A minibinder against an Ohr family peroxiredoxin

Target, an Ohr family peroxiredoxin from Pseudomonadota: FLDVKLPQPHPAAENLFAAAWSACYIGAIQLAAGQRKVKLASEPEVDAEIDLNQAGGAFFLSARLNVRVPGVEREVAQQLIEAAHGICPYSTAVHGNIDVMTTLV

Starting binder, 84 residues: SSEAAKETLKELKNDPEGKKLGKEMEKQLKLLEEKVSPEAAEVLAPAVANNARMNFQLLKMGGDADEVIDMFKKNVQRLIDAAS

This is the structural model for those sequences.
């Protein structure tokens, strides 16, 4: 019995998009915190996972954003995350067009 | 686009509150070009510009320049790390 592993592809465009979105979202959380005069204990952490999906002849993206906002109460962190979606141009660019699940971890 | 990043850089360098951040943005764009492929650098330059614009808003609201610039540098380093 032989196990065969396929080669990993080069970083796809999805990985660059995820990196850009993550960095942008971190900045958006920091700005939202500044607007609300909330002091962050440390830098937010954002891990954006982008999936490329196919249905019929169409390709479409979906996303999961896993977010930590250290040193901030969960209710406040949630408010900052909601505000960040309105600030971050990647979030506003995809709004209503792709499935985005944001999880405060 | 690269053009949007150039516009952001010009705006920051011409604003007294943004000048220090603009100089740092210029350094970070050069570092990005050094560390990642030309294709990745072109794709990520608008992300650098977007981060700079958000940090500029923090400066205009009275944020400490050194703290804001440190945040900016760390955010760009995340882009470099992801694209390297």
């Amino acid at each position: 019995f032989l196990d065969v592993k396929l080669p990993q592809p080069h970083p796809a465009a999805e990985n660059l998009f995820a990196a850009a979105w993550s960095a942008c979202y971190i900045g958006a959380i920091q700005l939202a915190a500044g607007q609300r005069k909330v002091k962050l204990a440390s830098e937010p952490e954002v891990d954006a996972e982008i999936d490329l999906n196919q249905a019929g002849g169409a390709f479409f993206l979906s996303a999961r954003l896993n977010v930590r906002v250290p040193g901030v109460e969960r209710e406040v962190a949630q408010q900052l995350i909601e505000a960040a979606h309105g600030i971050c141009p990647y979030s506003t660019a995809v709004h209503g067009n792709i499935d985005v699940m944001t999880t405060l971890v | 686009s690269s053009e949007a990043a150039k516009e952001t850089l010009k705006e920051l360098k011409n604003d007294p509150e943004g000048k220090k951040l603009g100089k740092e943005m210029e350094k970070q764009l050069k570092l990005l070009e050094e560390k990642v492929s030309p294709e990745a650098a072109e794709v990520l330059a608008p992300a650098v510009a977007n981060n700079a614009r958000m940090n500029f808003q923090l400066l205009k609201m009275g944020g400490d320049a050194d703290e804001v610039i440190d945040m900016f540098k760390k955010n760009v380093q995340r882009l470099i790390d992801a694209a390297s």

The site was mostly helical and largely nonpolar. It ran from L16 to Q35 of the target and took in I87, P89, Y90 and the loop residue E43. The starting binder met it with helices 3 and 4. All structures and outcomes here were computed, and none was checked by experiment.

Each design was built on and compared with the template, meaning the best design up to that point. Replaced residues always belong to the binder, and the residues they touch belong to the target.

Design 1. The replacements were M to L at position 54, L to E at 58 and K to D at 74. M54 had lain against target C24, G27, A28, L31 and I87, L58 against Q30 and L31, and K74 against E43. For this binder, the set was predicted to hinder binding, and it was dropped. The model could not place the binder reliably. A charge beside the nonpolar L31, an acid facing E43 or a poorer fit at 54 could each have contributed.

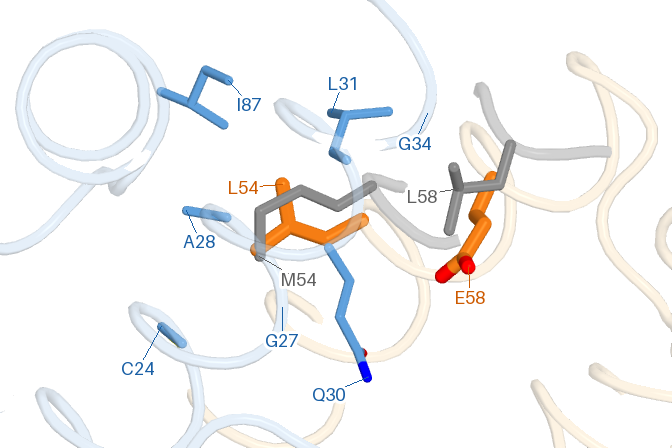
M to L at 54 and L to E at 58 near target C24, G27, Q30, L31 and I87, with old side chains gray, new ones orange and target residues blue. Only one of the repeated predictions is pictured each time, with dashes for its possible hydrogen bonds; the description keeps to bonds found in a majority of the models.

Design 2. M was replaced by Q at position 61, where it had rested on target G34 and Q35. The computed verdict was a loss, so M61 stayed. Q61 only grazed L31 and Q35. A polar amide probably covered this end of the site less well than the nonpolar methionine.

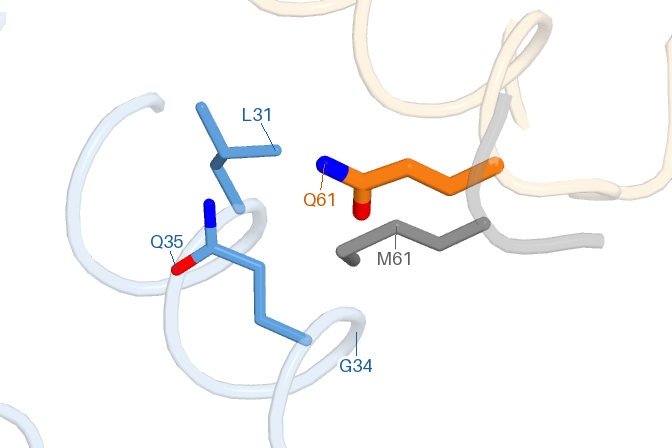
M to Q at 61, with target L31, G34 and Q35.

Design 3. Here N to L at position 50 was examined. N50 had leaned on target P89. Predicted binding was diminished, and the replacement was not kept. L50 reached C24 and Y90 as well as P89, so the contacts did not explain the loss. The branched side chain may have crowded the spot.

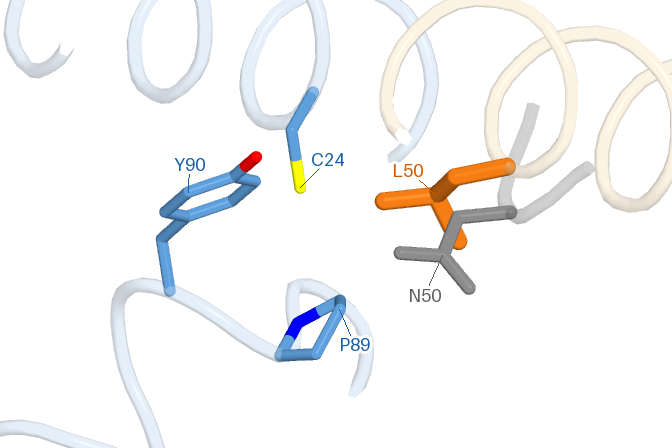
N to L at 50, with target C24, P89 and Y90.

Design 4. A to N at position 47 enlarged a residue that had sat against target A20. It was predicted to weaken binding and was discarded. N47 kept that contact and formed hydrogen bonds to the A20 backbone and to Y90. These perhaps failed to repay the cost of fitting a larger, polar group into a space suited to a methyl.

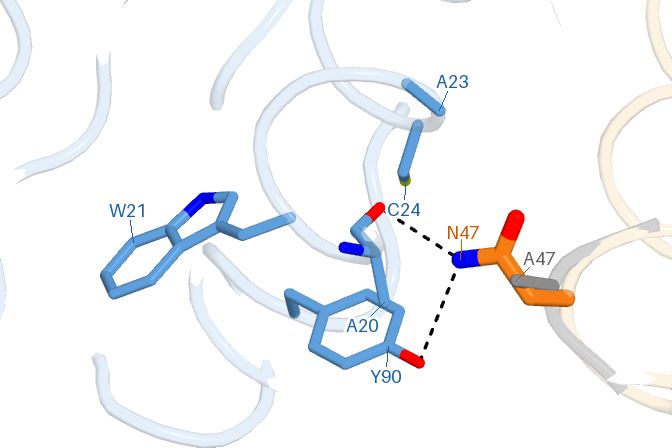
A to N at 47, with target A20, A23, C24 and Y90.

Design 5. This design combined A to H at position 47, K to N at 74 and R to M at 78. A47 had touched target A20 and K74 had touched E43, while R78 had lain on I26 and formed a salt bridge with E43. Following these replacements, the modelled complex was far less stable, and the template stood. No dependable binding mode emerged. Bulk at 47 and the removal of both positive charges near E43 were plausible causes.

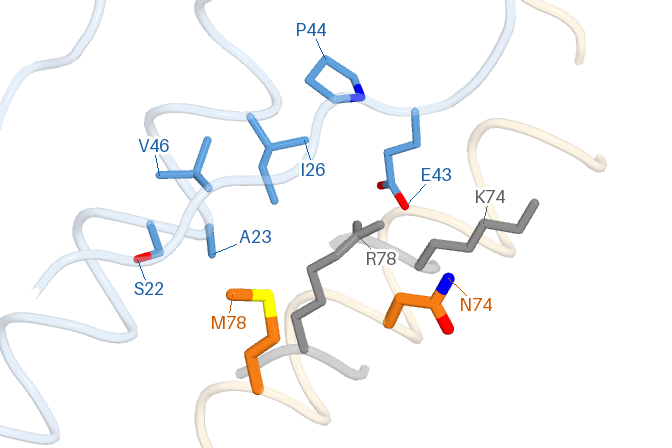
R to M at 78 and K to N at 74, with target S22, I26, E43 and V46.

Design 6. L to K at position 44 altered a residue that had nestled against target L16. With it in place, the binder was predicted to underperform the template by a wide margin, and L44 was retained. The binder's position became uncertain. The likely reason was that a charged group, which is costly to strip of water, had entered a hydrophobic contact.

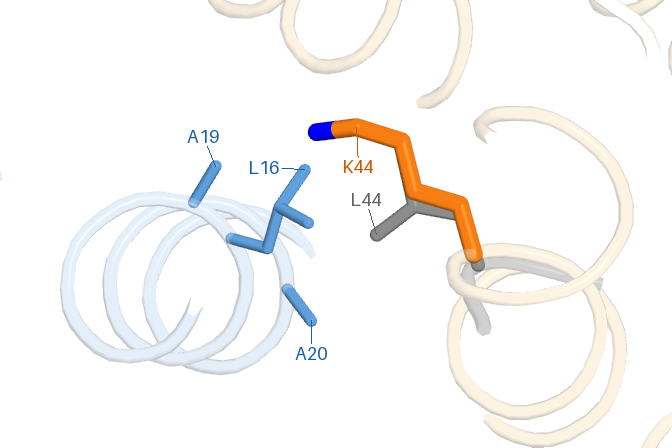
L to K at 44, with target L16, A19 and A20.

Design 7. N was replaced by Y at position 55, where it had only brushed target Q30. For this binder, the replacement was predicted to help binding, and the design became the template. Y55 lay against Q30 and hydrogen-bonded to it. Binder N75 also settled onto target A23 and bonded to its backbone, while the contacts of A47 with A20 and K74 with E43 faded. Tyrosine probably suited Q30 by offering both a flat surface and a polar partner.

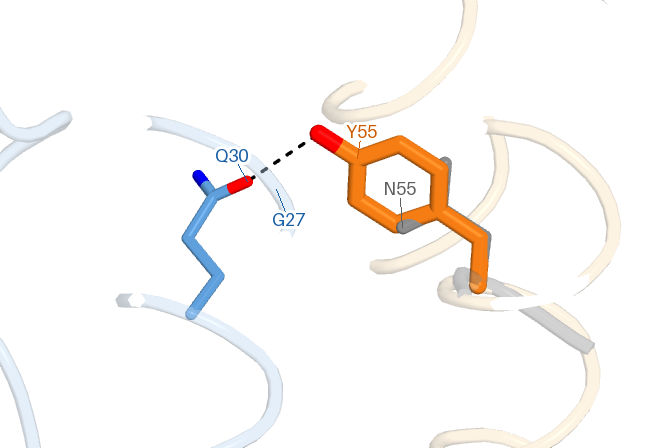
N to Y at 55, with target G27 and Q30.

Design 8. The replacements were A to F at position 47, M to W at 71 and K to R at 74. A47 had lightly touched target A20 and Y90, M71 had rested on Q30, and K74 had just reached E43. The predicted verdict was a loss, and none was kept. F47 met Y90, W71 stayed on Q30 and R74 formed a salt bridge with E43. Binder R78 gained A23 but lost its own bridge to E43, while L44 left L16 and L79 left A19. The larger side chains may have levered the binder away from that nonpolar patch.

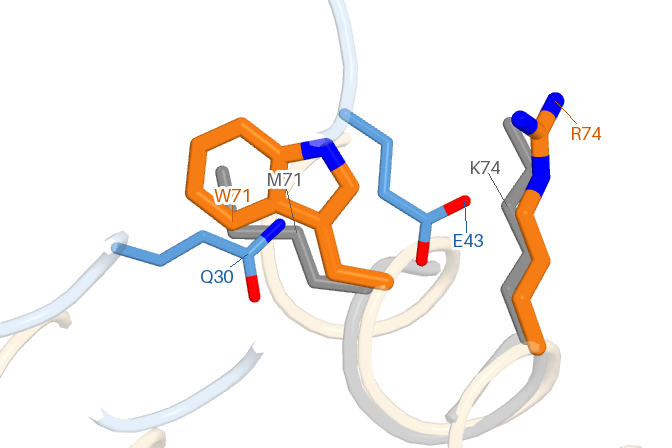
M to W at 71 and K to R at 74, with target Q30 and E43.

Design 9. Here M to Y at position 54, M to A at 71 and R to M at 78 were examined. M54 had filled the patch around target G27, A28 and L31, M71 had covered Q30, and R78 had engaged I26 and E43. Predicted binding was greatly diminished, so the template was unchanged. The model found no convincing placement. A rigid ring may not have fitted where methionine could bend, although the other replacements could also have removed useful contacts.

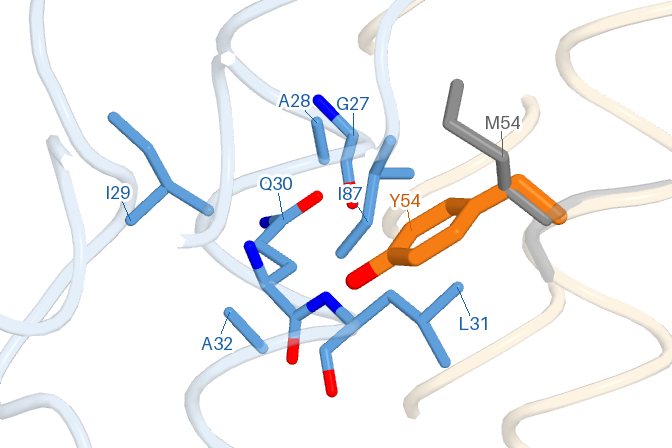
M to Y at 54, laid onto the template's pose, with target G27, A28, L31 and I87.

Design 10. This design carried Y to F at position 55, M to K at 61 and L to F at 79. Y55 had bonded to target Q30, M61 had lain on G34 and Q35, and L79 on A19 and A23. The combination was predicted to weaken binding severely and was set aside. The arrangement of the complex was unresolved. Losing the tyrosine hydroxyl, adding charge at 61 and pressing a ring against two alanines were all possible causes.

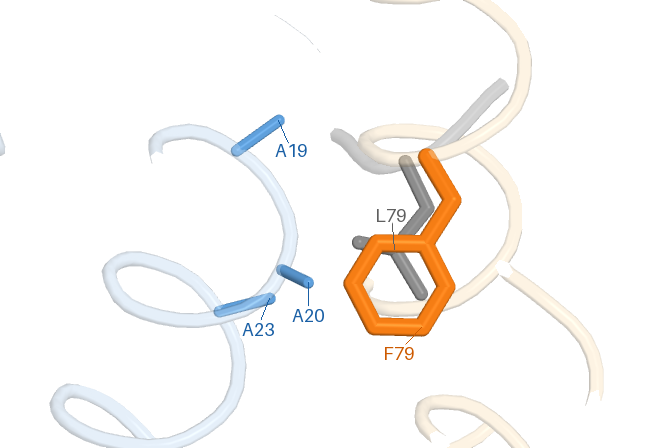
L to F at 79, with target A19, A20 and A23.

Design 11. The replacements were N to L at position 51, Q to R at 57 and R to E at 78. N51 had skimmed target A23 and C24, Q57 had rested on L31, and R78 had contacted I26 and paired with E43. Following them, the computed complex was much less stable, and they were dropped. There was no trustworthy pose to inspect. Repulsion between binder E78 and target E43 was one reasonable suspect.

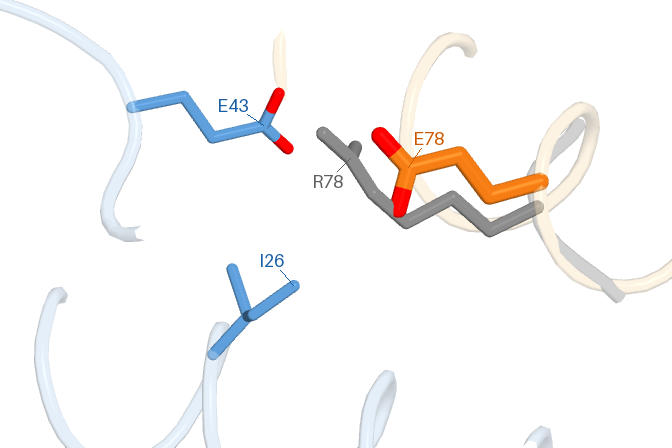
R to E at 78, laid onto the template's pose, with target I26 and E43.

Design 12. L to V at position 44 was joined by M to Q at 61 and M to L at 71. The old residues had touched target L16, the G34 and Q35 pair, and Q30, respectively. With these in place, the binder was predicted to fall far short of the template, which was retained. V44 hardly reached L16, Q61 kept only Q35, and L71 stayed on Q30. Binder Y55 no longer lay flush against Q30. Thinner packing at both ends of the site probably contributed.

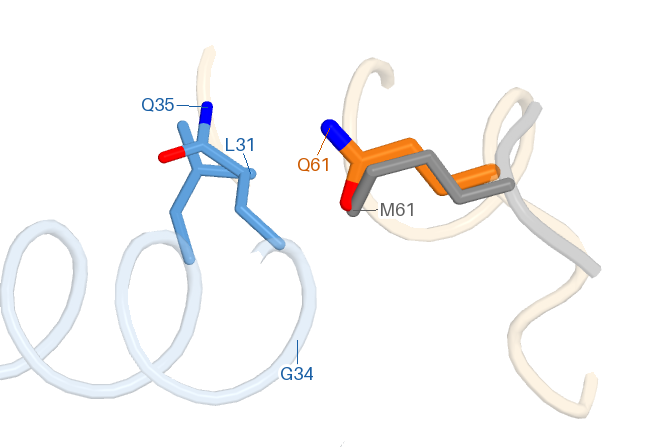
M to Q at 61, with target L31, G34 and Q35.

Design 13. The replacements were K to E at position 6, E to H at 39 and R to H at 78. Neither K6 nor E39 had held a lasting contact, while R78 had engaged target I26 and E43. For this binder, the set was predicted to help binding, and all three entered the template. E6 remained clear of the target and H39 brushed L16. H78 gave up the salt bridge but hydrogen-bonded to S22 and lay against S22, A23 and I26. Binder V43 and A82 closed onto L16 and A19, respectively, while L58 lost Q30. The compact ring may have let helix 4 sit closer, though its effect was not isolated.

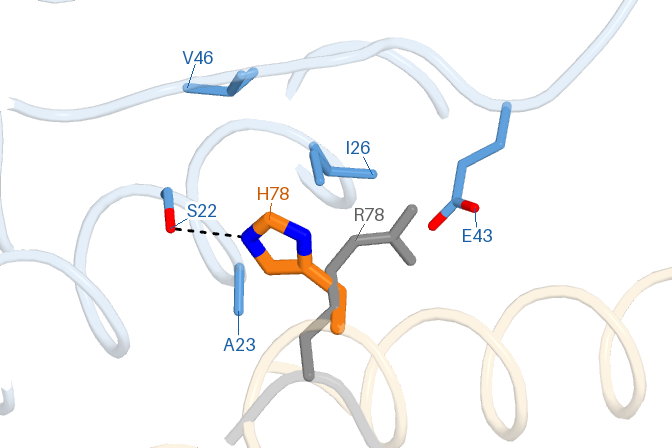
R to H at 78, with target S22, A23, I26 and E43.

Design 14. This design combined L to A at position 44, N to D at 51 and L to Y at 79. L44 had lightly touched target L16 and A20, N51 had grazed A23 and C24, and L79 had covered A19 and A23. The computed verdict was a heavy loss, and the template stayed. The binder could not be placed with any certainty. A gap at 44, a buried charge at 51 or excess bulk at 79 might each have disrupted the fit.

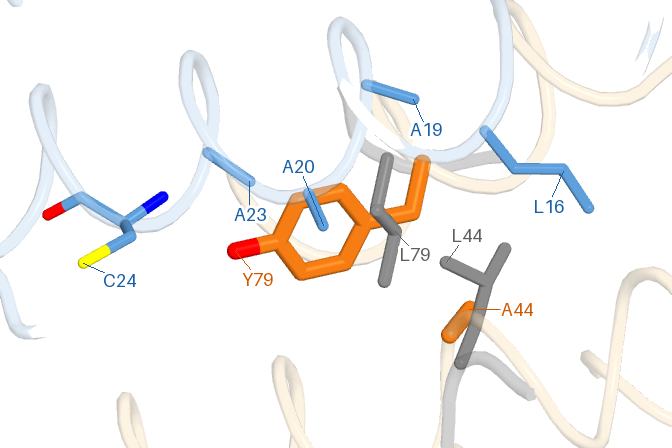
L to Y at 79 and L to A at 44, laid onto the template's pose, with target L16, A19, A20 and A23.

Design 15. Here M to L at position 25, M to Q at 61 and A to V at 82 were examined. M25 had made no persistent contact, M61 had lain on target G34 and Q35, and A82 on A19. Predicted binding was essentially unaffected, and the replacements were not carried forward. L25 stayed off the target, Q61 made only glancing contacts, and V82 covered both A18 and A19. Binder Y55 gained G27, L58 regained Q30, and K74 formed a salt bridge with E43. These additions may have offset the looser fit at 61.

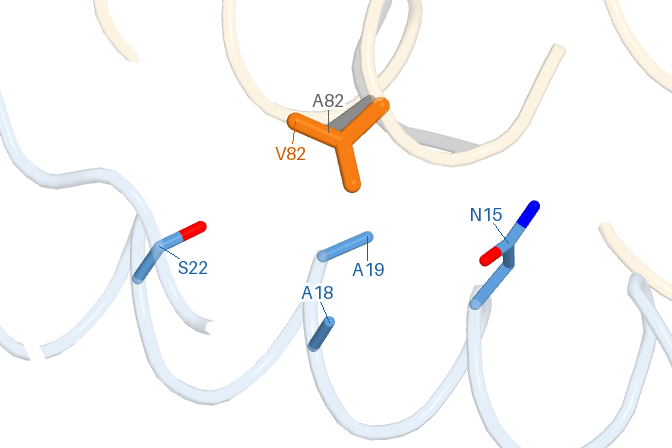
A to V at 82, with target N15, A18, A19 and S22.

Design 16. The replacements were A to W at position 47, Q to Y at 57 and L to H at 58. A47 had been in slight contact with target A20 and Y90, and the other two had flanked L31. Together they were predicted to weaken binding sharply, and they were discarded. No reliable complex was obtained. Tryptophan fitted the pattern of larger residues faring poorly at 47, but the new rings beside L31 may have shared the blame.

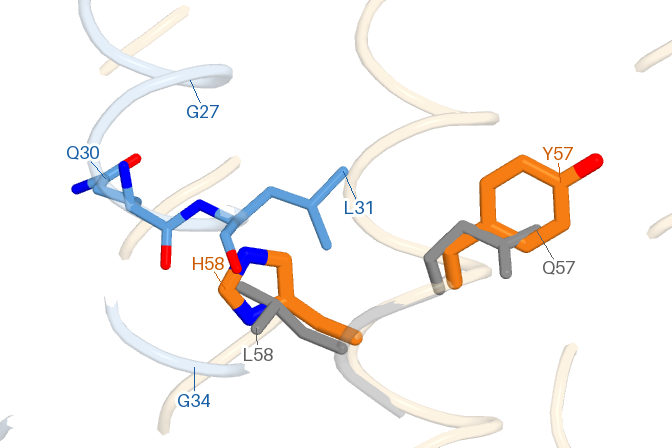
L to H at 58 and Q to Y at 57, with target G27, Q30, L31 and G34.

Design 17. This design carried A to V at position 40, N to A at 50 and L to I at 59. A40 had touched target L16, N50 had touched P89, and L59 had made no regular contact. Following these replacements, the modelled complex was more stable, and it became the template. V40 stayed on L16, A50 only skimmed C24 and P89, and I59 remained off the target. Binder A47 returned to A20 and N51 settled against C24. Less bulk at 50 may have let helix 3 approach more closely, consistent with design 3, but valine could also have covered L16 better.

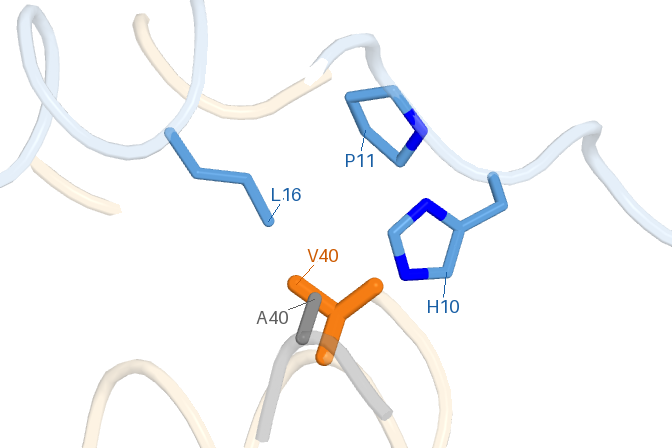
A to V at 40, with target H10, P11 and L16.

Design 18. The replacements were M to I at position 61, H to Y at 78 and A to V at 82. M61 had rested on target G34 and Q35, H78 on S22, A23 and I26 with a hydrogen bond to S22, and A82 on A19. With these in place, the binder was predicted to underperform the template, which was kept. All three new residues retained that packing. Y78 exchanged the bond to S22 for one to the V46 backbone, and binder E67 formed a salt bridge with target K39. The contacts gave no clear explanation, though the S22 bond may have mattered.

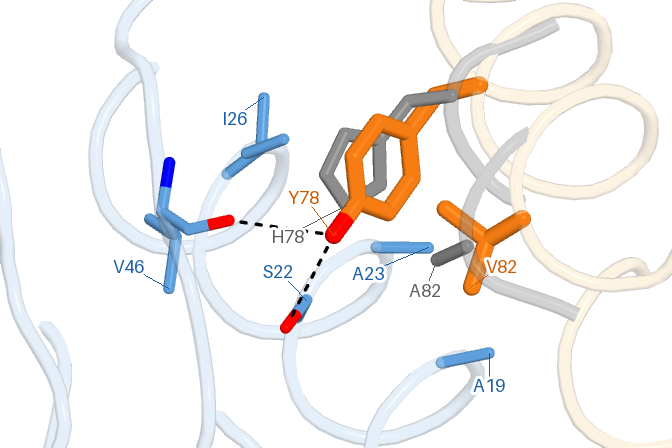
H to Y at 78 and A to V at 82, with target A19, S22, A23, I26 and V46.

Design 17 was the best overall. It had a confidently modelled interface and was predicted to bind far better than the start. It carried the replacements from designs 7, 13 and 17, giving the binder E6, H39, V40, A50, Y55, I59 and H78.

Final binder: SSEAAEETLKELKNDPEGKKLGKEMEKQLKLLEEKVSPHVAEVLAPAVAANARMYFQLIKMGGDADEVIDMFKKNVQHLIDAAS

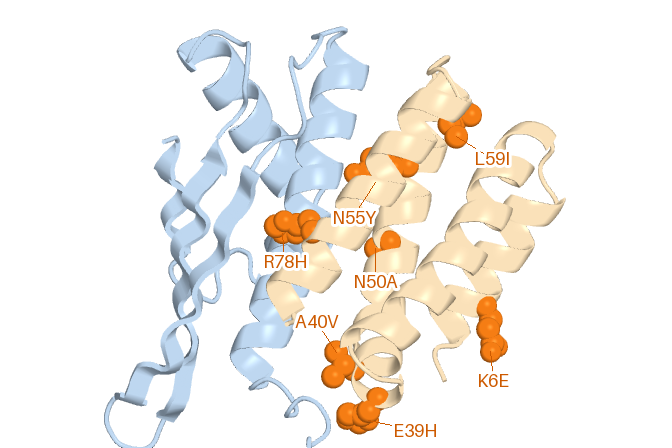
The final complex, with the target pale blue, the binder pale orange and side chains that differ from the start as orange spheres.

The predictions favored close, moderately sized nonpolar side chains along this target's helical face. Binder V40 and L44 covered target L16, and L79 and A82 covered A19, with L79 also on A23. The flexible M54 spanned C24, G27, A28, L31 and I87. Q57 and L58 flanked L31, and M61 capped G34 and Q35. Alanine was favored at 47, and at 50 as part of a group.

The favored polar residues had partners within reach: binder Y55 with target Q30, H78 with S22, N75 with the A23 backbone and K74 with E43. Of these, only Y55 was tested alone. Single replacements argued against lysine at 44, asparagine at 47, leucine at 50 and glutamine at 61. Combined replacements suggested, less firmly, avoiding rings at 47, 54 and 79, shorter side chains at 44 and acids facing E43. Added contacts or hydrogen bonds did not by themselves ensure better predicted binding.